# Antibody contacts on a class III aminotransferase

The target is a class III aminotransferase from Pseudomonadota, and the sequence used may cover only one domain of it.

Target sequence: MQQQGAYLQQALHDVLGGLPYVGDTRGRGLFAGVELVCDKERKTAFDPLLKLHAAIKAQCMAHGLLVYPMGGTIDGQRGDHILIAPPFIVSRSELDFVVDTLHKVISEETHKLMRRQP

The site combines a stretch running from target F46 to H53, a loop spanning G71 to R78, and the C-terminal segment from K112 to Q117, with Y21, C38 and D39 nearby. The binder is an antibody Fv, with its heavy and light chains each numbered sequentially.

Starting design: VH: EVQLQQSGPGLVKPSQTLSLTCAISGDSVSDDDSAWNWIRQSPSRGLEWLGRTFWPESLYNDYAVSVKSRITINPDTSKNQFSLQLNSVTPEDTAVYYCARLHLRRSEDGTTLVYDVWGQGTMVTVSS VL: QAVVTQPASVSGSPGQSITISCTGTSSDIGYSIFISWYQQHPGKAPKLIIYETSKRPSGISYRFSGSKSGNTASLTISGLQAEDEANYYCSSSFNLRSFGGGTKVTVL

A model of the two together, with the target as the first chain:
């Protein structure tokens, strides 16, 4: 339990923490959260009309991953977070799938919203 | 084709409430890819966003700090329109008022938000 | 927070090309932004003419083109015509509460 939770927290930090639109990774044990921001230094939230959290939920589900994306985390309407609560019996290979799927989906969905340098 | 038609009086006395309505055709005020905005324009301020109404998680009104204490924007789903109420007006509120649709546009290159449809504008003068 | 800045005016003769600039005020974040351009004739509402920095909505003349380099977006009007005399506003996709100050285009 504690070993799997420590593994998850470290993997989220190492894999997702460097992404340009991930503001923070946090949590305890097998309960984890990932904050999405459109400006990492200012921690500026994405416009709620973009519905980033819903797009991430749908794309994660399409890859076989159920997560709990949350909008309105700052003031009830702005702010995007993803909550992750794997079952206690989760394997490390299942945790790797979670982290890798999140990396892919977050990268793809935020890329759709942000212009890339030519 | 989406169109926005504004209505409301063009002359308002100081300390009274400015009240405008924007009727929508070709889209629904509850369209979850759209937000419904009021923007005003004067020579001294240029285009100034006042606020919007839309449904991110639920019905939400998002207002400019400069007018937040005086403004209300309400949708009316039965009439497919949205309104502006601006209380306690002064001559500094004299402007042309526009309603505008902020719409989510998806393409193969990305996703963006644009003001793609505007109402015709209503000149509102605040004077005794 | 990005604030966009435009020149107050640009002029040209019929048939010439002119360019209007729109510069982000934050050099650290200026290139990951889609830019929209709006045209406004006197007494009329603004009209979207460019979205996603370089794309034209249906019905907008090919004489209008948009581009971006570094922290500066540009609207170019080729083959300038009297009807192009208007105010032009840029807006950033991540500061939808703010417009540029506008550029008045005068056709000489």
């Amino acid at each position: 339990m504690q070993q799997q939770g420590a593994y998850l927290q470290q993997a989220l930090h190492d894999v997702l923490g460097g992404l340009p639109y991930v503001g923070d990774t946090r949590g305890r044990g097998l309960f984890a959260g990932v904050e999405l921001v459109c400006d990492k230094e200012r921690k500026t939230a994405f416009d709620p009309l973009l519905k980033l959290h819903a797009a991430i939920k749908a794309q994660c589900m399409a890859h076989g991953l159920l997560v709990y994306p949350m909008g309105g985390t700052i003031d009830g309407q702005r702010g995007d977070h993803i909550l992750i609560a794997p079952p206690f019996i989760v394997s490390r290979s299942e945790l790797d799938f979670v982290v890798d799927t999140l990396h892919k989906v977050i990268s793809e969905e935020t890329h759709k919203l942000m212009r890339r340098q030519p | 084709e989406v169109q926005l038609q504004q209505s409301g009086p063009g002359l308002v006395k100081p300390s009274q409430t400015l009240s405008l309505t924007c009727a929508i055709s070709g889209d629904s005020v509850s369209d979850d890819d759209s937000a419904w905005n009021w923007i005003r324009q004067s020579p001294s301020r240029g285009l100034e966003w006042l606020g919007r109404t839309f449904w991110p998680e639920s019905l939400y009104n998002d207002y400019a700090v400069s007018v937040k204490s005086r403004i209300t924007i309400n949708p009316d789903t039965s009439k497919n329109q949205f309104s502006l109420q601006l209380n306690s007006v002064t001559p500094e509120d004299t402007a042309v008022y526009y309603c505008a649709r902020l719409h989510l546009r998806r393409s193969e290159d990305g996703t963006t938000l644009v003001y793609d449809v505007w109402g015709q504008g209503t000149m509102v003068t605040v004077s005794s | 927070q990005a604030v966009v800045t435009q020149p107050a005016s640009v002029s040209g003769s019929p048939g010439q090309s002119i360019t209007i600039s729109c510069t982000g005020t934050s050099s650290d974040i200026g290139y990951s932004i889609f830019i929209s351009w709006y045209q406004q004739h006197p007494g009329k509402a603004p009209k979207l003419i460019i979205y996603e920095t370089s794309k034209r909505p249906s019905g907008i003349s090919y004489r209008f083109s948009g581009s971006k380099s570094g922290n500066t977006a540009s609207l170019t009007i080729s083959g300038l015509q009297a009807e192009d005399e208007a105010n032009y506003y840029c807006s950033s996709s991540f500061n939808l509460r703010s417009f540029g100050g506008g550029t008045k285009v005068t056709v000489l």

Nothing here has been measured, and every structure and outcome is a prediction. Each round applies substitutions to the reference, meaning the best design so far, and is compared with it.

## CDR-L1 and its heavy-chain partners

Round 1 makes light S32G/I33F, which is predicted to improve binding. Light I33 has no steady contact, whereas the larger phenylalanine packs against target M114, a flexible, nonpolar partner well suited to an aromatic ring. Position 32 only grazes the target before and after. Light F34 gains packing on target L113, and heavy E57 trades a hydrogen bond to target H53 for a backbone hydrogen bond with Q77. The round cannot divide the credit between the substitutions, and both enter the reference.

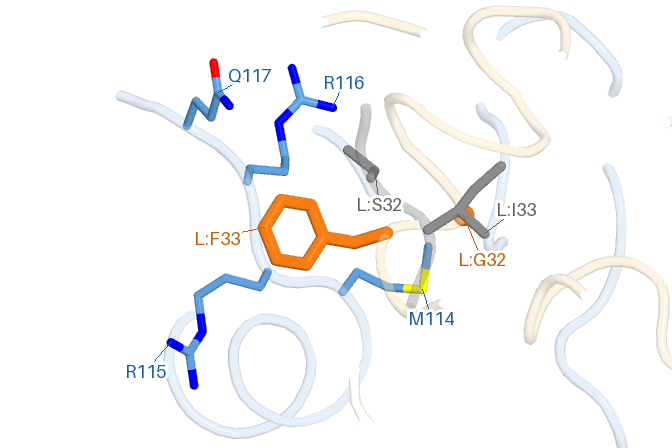
Light S32G/I33F near target M114, R115, R116 and Q117, with the old binder laid onto the new pose, old side chains in gray, new ones in orange and target residues in blue. Dashes in these pictures mark polar contacts in a single prediction; only those that persist from model to model count as bonds in the text.

In round 2, heavy L59T/L102W with light F34E, computed binding goes down. Light F34 lies against target K112, L113 and R115, but glutamate holds none of them, despite the positive charges on offer. Heavy 102 exchanges packing on target L49 for a hydrogen bond to D47, and heavy 59 loses a faint touch on Q77. The pose shifts, adding contacts with target R42 and shedding some with G71 and Q77. Lost nonpolar packing is a plausible cause, and the reference stays.

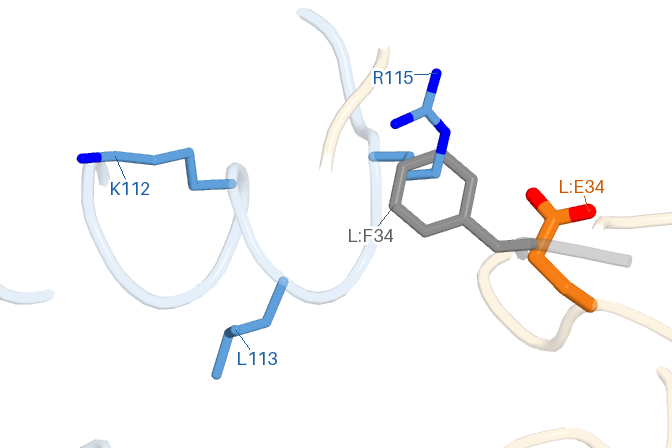
Light F34E with target K112, L113 and R115.

Heavy P56G with light S27T/F33L, in round 3, gives a poorer predicted binder and is set aside. Leucine at light 33 still packs on target M114, and light 27 loses only marginal contacts. Heavy P56 rests on target P48 and Q77, while glycine touches neither, and heavy E57 and S58 also lose their contacts with the target's G71–Q77 loop. Proline may both supply surface and hold CDR-H2 in shape, though it is not tested alone.

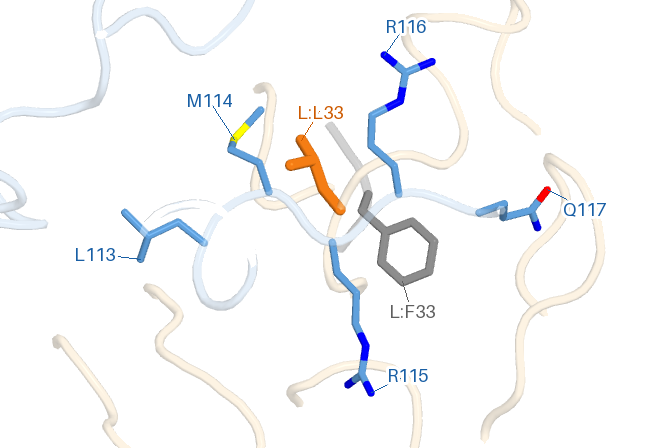
Light F33L with target L113, M114, R115, R116 and Q117.

## CDR-H2 and CDR-L3

Round 4 combines heavy E57Q/Y60S with light S27W, and predicted affinity is much lower. Heavy E57 packs on target G71 and makes a backbone hydrogen bond with Q77, whereas glutamine merely brushes Q77. Serine at heavy 60 loses the tyrosine's packing on that same residue, and heavy P56 and S58 lose their contacts too. Light W27 gains packing on target D39, which apparently cannot offset the loosening of CDR-H2. Nothing is carried forward.

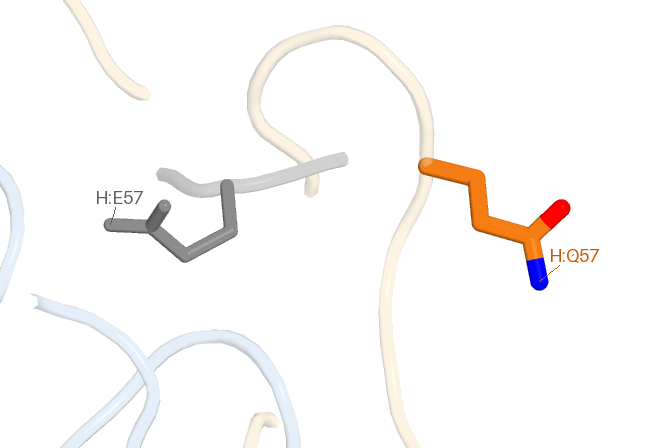
Heavy E57Q, with the old binder laid onto the new pose and no target residue close enough to draw.

Heavy F54Y, alone in round 5, is predicted to impair binding. Phenylalanine covers target P48 and L49, but tyrosine keeps only P48, suggesting that a hydroxyl fits poorly against this nonpolar patch. Heavy E57 swings back to target H53, the hydrogen bonds from heavy E57 and S58 to Q77 disappear, and light F34 leaves target L113. The reference keeps phenylalanine.

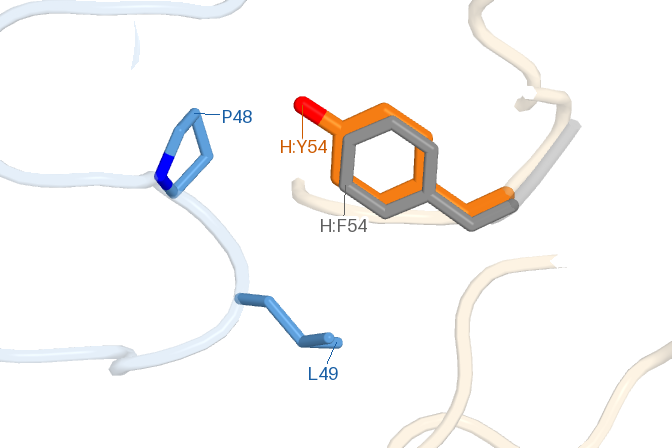
Heavy F54Y with target P48 and L49.

Round 6 tests light F94Q, which is predicted to be harmless but brings no gain and is not adopted. Packing on target C38 gives way to a hydrogen bond with T44, so this position seems able to use either chemistry. Heavy E57 again moves from target Q77 to H53, and light F34 again leaves L113. Those shifts are tolerated here, so they are unlikely to explain round 5 by themselves.

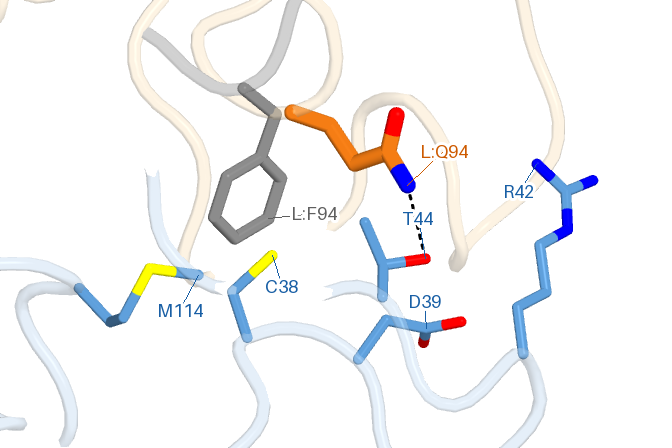
Light F94Q with target C38, D39, R42, T44 and M114.

## CDR-H3 and neighboring loops

With heavy G110V and light Y31G/S93T in round 7, computed binding goes up, and all three join the reference. Heavy 110 and light 31 only skim the target in either form, and light 93 makes no steady contact. The clear addition is a backbone hydrogen bond between heavy E108 and target K112. Removing the tyrosine may let CDR-L1 settle closer to the target's C-terminal segment, but the contacts do not single out a cause.

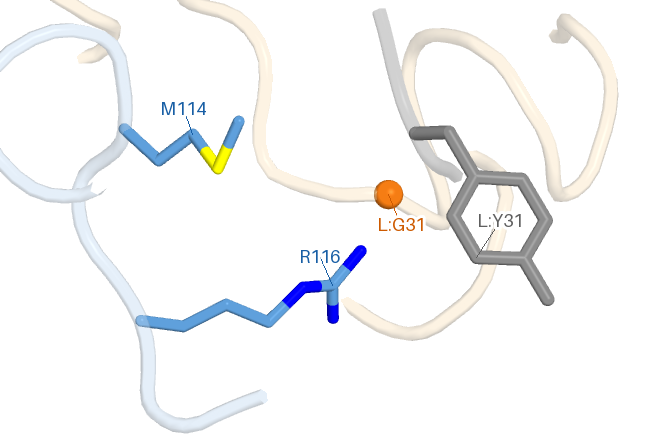
Light Y31G with target M114 and R116.

Round 8, heavy D32G/L104M with light K55T, leaves predicted affinity about the same and the reference unchanged. Glycine at heavy 32 preserves the hydrogen bond to target K51, as expected for a bond made through the backbone. Heavy 104 remains nonpolar and moves its packing from target L50 to L49. Light 55 has no steady contact as either residue.

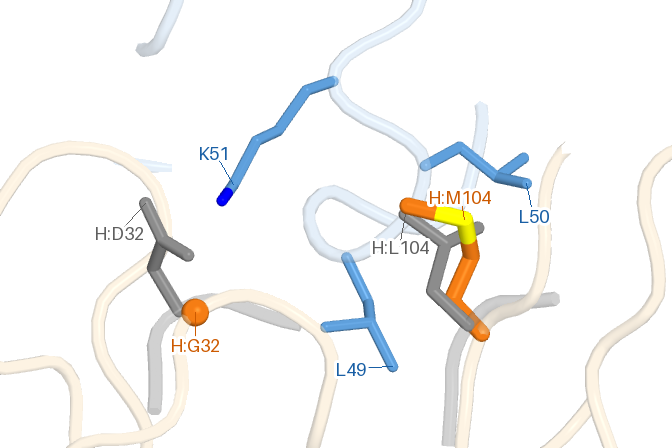
Heavy L104M/D32G with target L49, L50 and K51.

Heavy R106M/L113M, in round 9, is predicted to be very harmful and is dropped. In the reference, heavy R106 hydrogen-bonds to the backbone of target L50, and heavy L113 packs across D47, L49 and L50. Methionine cannot reproduce arginine's side-chain hydrogen bonding, and it lacks leucine's branched shape. The variant cannot be placed reliably on the target, however, so its contacts are unknown and either change could be responsible.

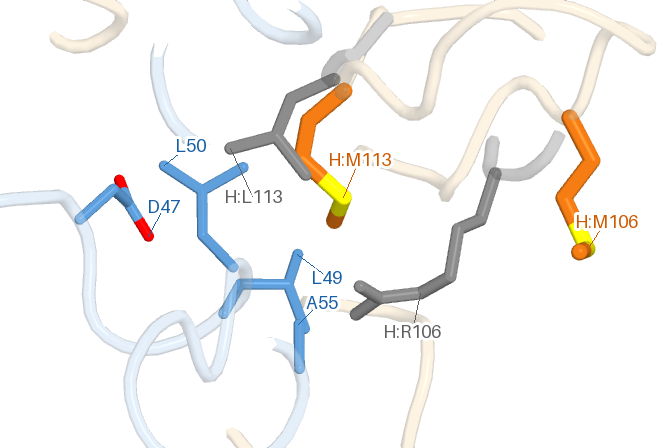
Heavy L113M/R106M with target D47, L49, L50 and A55, the variant being laid onto the earlier design's pose.

Round 10 pairs heavy L113V with light I29Q/F33V, yielding a far poorer predicted binder that is also discarded. The shorter valine at heavy 113 keeps target L49 and L50 but loses D47. Light F33 by now sits among target Y21, C38, F46 and M114, and valine reaches none of them. Light 29 makes no steady contact either way. Vacating that nonpolar cluster is a likely cost, although the substitutions are not separated.

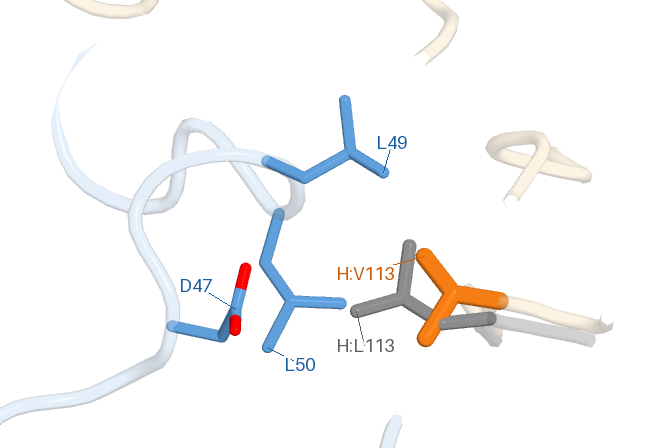
Heavy L113V with target D47, L49 and L50.

## The light-chain edge and CDR-H2

Computed binding falls sharply in round 11, with heavy E57D and light G32S, so neither is kept. Aspartate retains the charge but is one carbon shorter, losing the packing on target G71 and the hydrogen bond with Q77. Heavy P56 also leaves Q77. Light S32 keeps the glycine's backbone-to-backbone hydrogen bond with target R115 and adds packing on M114. The visible losses are in CDR-H2, but the serine may carry a cost as well.

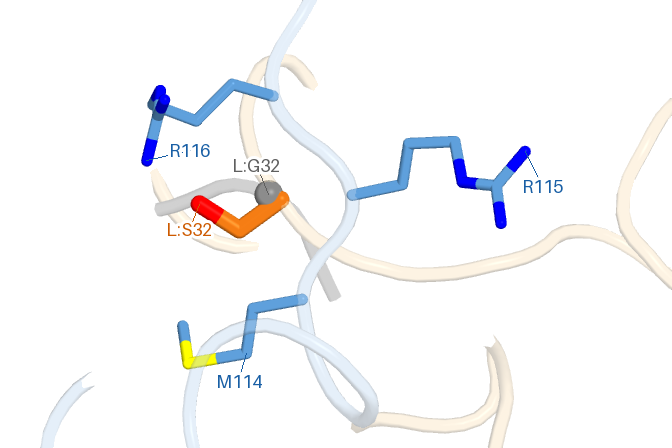
Light G32S with target M114, R115 and R116.

Round 12 makes heavy W55Y and light G30S, and predicted affinity is lower. Neither position has a steady target contact before or after, so the contacts do not explain the result. An effect on loop shape is possible, and the reference retains both original residues.

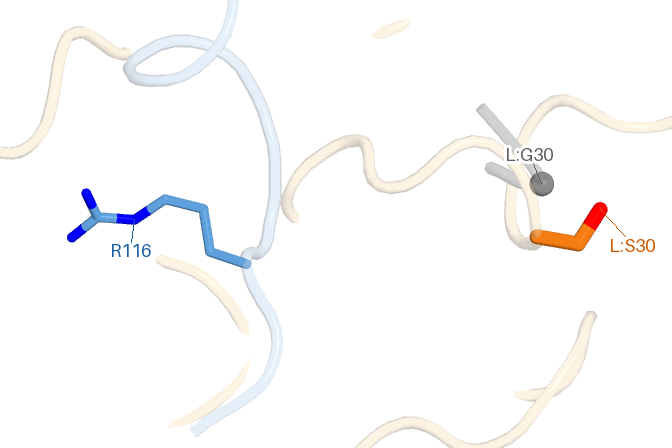
Light G30S with target R116.

Light T53D, alone in round 13, is predicted to be helpful and becomes part of the reference. Threonine has no steady contact, while aspartate just reaches target R115. New hydrogen bonds join the light G31 backbone to target R116, and light K68 to the backbone of R115. A negative charge near these arginines may draw the segment toward the light chain without forming a salt bridge of its own.

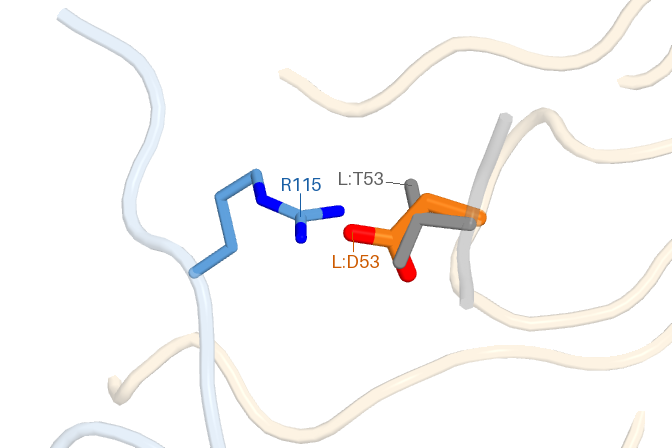
Light T53D with target R115.

In round 14, light G32A is predicted to impair binding and is not retained. The backbone bond to target R115 survives, but light G31 loses its bond to R116, light F33 leaves Y21, and heavy E108 loses its bond to K112. Even a methyl group seems to disturb the surrounding fit, perhaps because the loop needs glycine's backbone freedom. That reading also fits the serine variant in round 11.

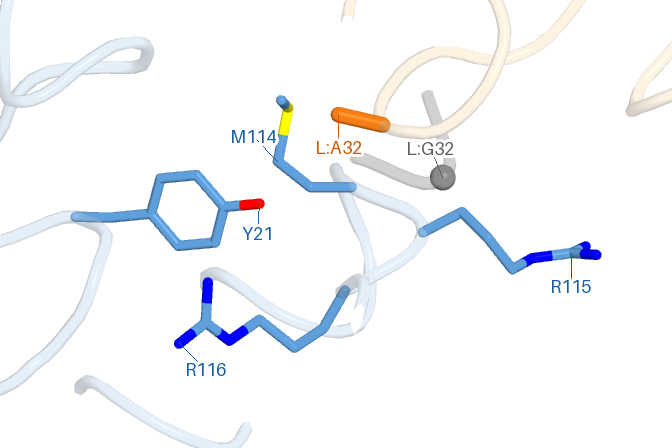
Light G32A with target Y21, M114, R115 and R116.

## What the target wants

The best design is the reference from round 13, carrying heavy G110V and light Y31G/S32G/I33F/T53D/S93T. It is a far better predicted binder than the start, with a confidently modelled interface.

Final design: VH: EVQLQQSGPGLVKPSQTLSLTCAISGDSVSDDDSAWNWIRQSPSRGLEWLGRTFWPESLYNDYAVSVKSRITINPDTSKNQFSLQLNSVTPEDTAVYYCARLHLRRSEDVTTLVYDVWGQGTMVTVSS VL: QAVVTQPASVSGSPGQSITISCTGTSSDIGGGFFISWYQQHPGKAPKLIIYEDSKRPSGISYRFSGSKSGNTASLTISGLQAEDEANYYCSSTFNLRSFGGGTKVTVL

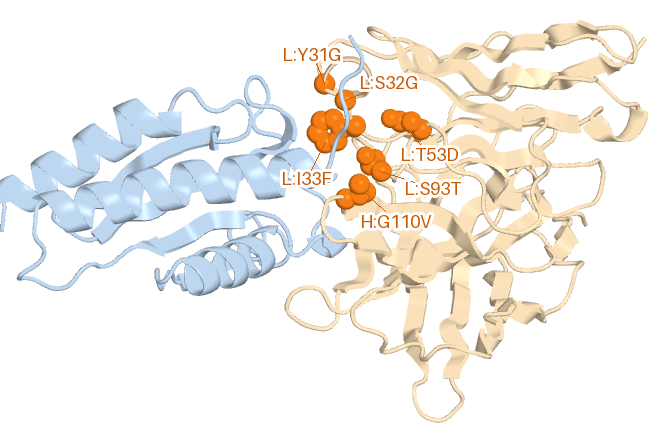
The whole final complex, with the target in pale blue, the binder in pale orange and side chains that differ from the start as orange spheres.

The predictions favor nonpolar cover for target P48, L49 and L50, supplied by heavy F54, P56, L102, L104 and L113, beside a salt bridge from heavy R52 to target D47. Heavy P56, E57, S58 and Y60 hold the target's G71–Q77 loop. On the light chain, the preference is for phenylalanines at 33 and 34 around target M114, a glycine-rich CDR-L1 that makes backbone bonds with R115 and R116, and acidic E52 and D53 near R115.

Light 94 and heavy 32 and 104 tolerate the changes tried. The clearest things to avoid, each tested alone, are a hydroxyl on heavy F54 and a side chain at light 32. Combined substitutions also argue, less directly, against shrinking light F33, making light F34 acidic, or replacing heavy P56, E57, Y60, R106 or L113.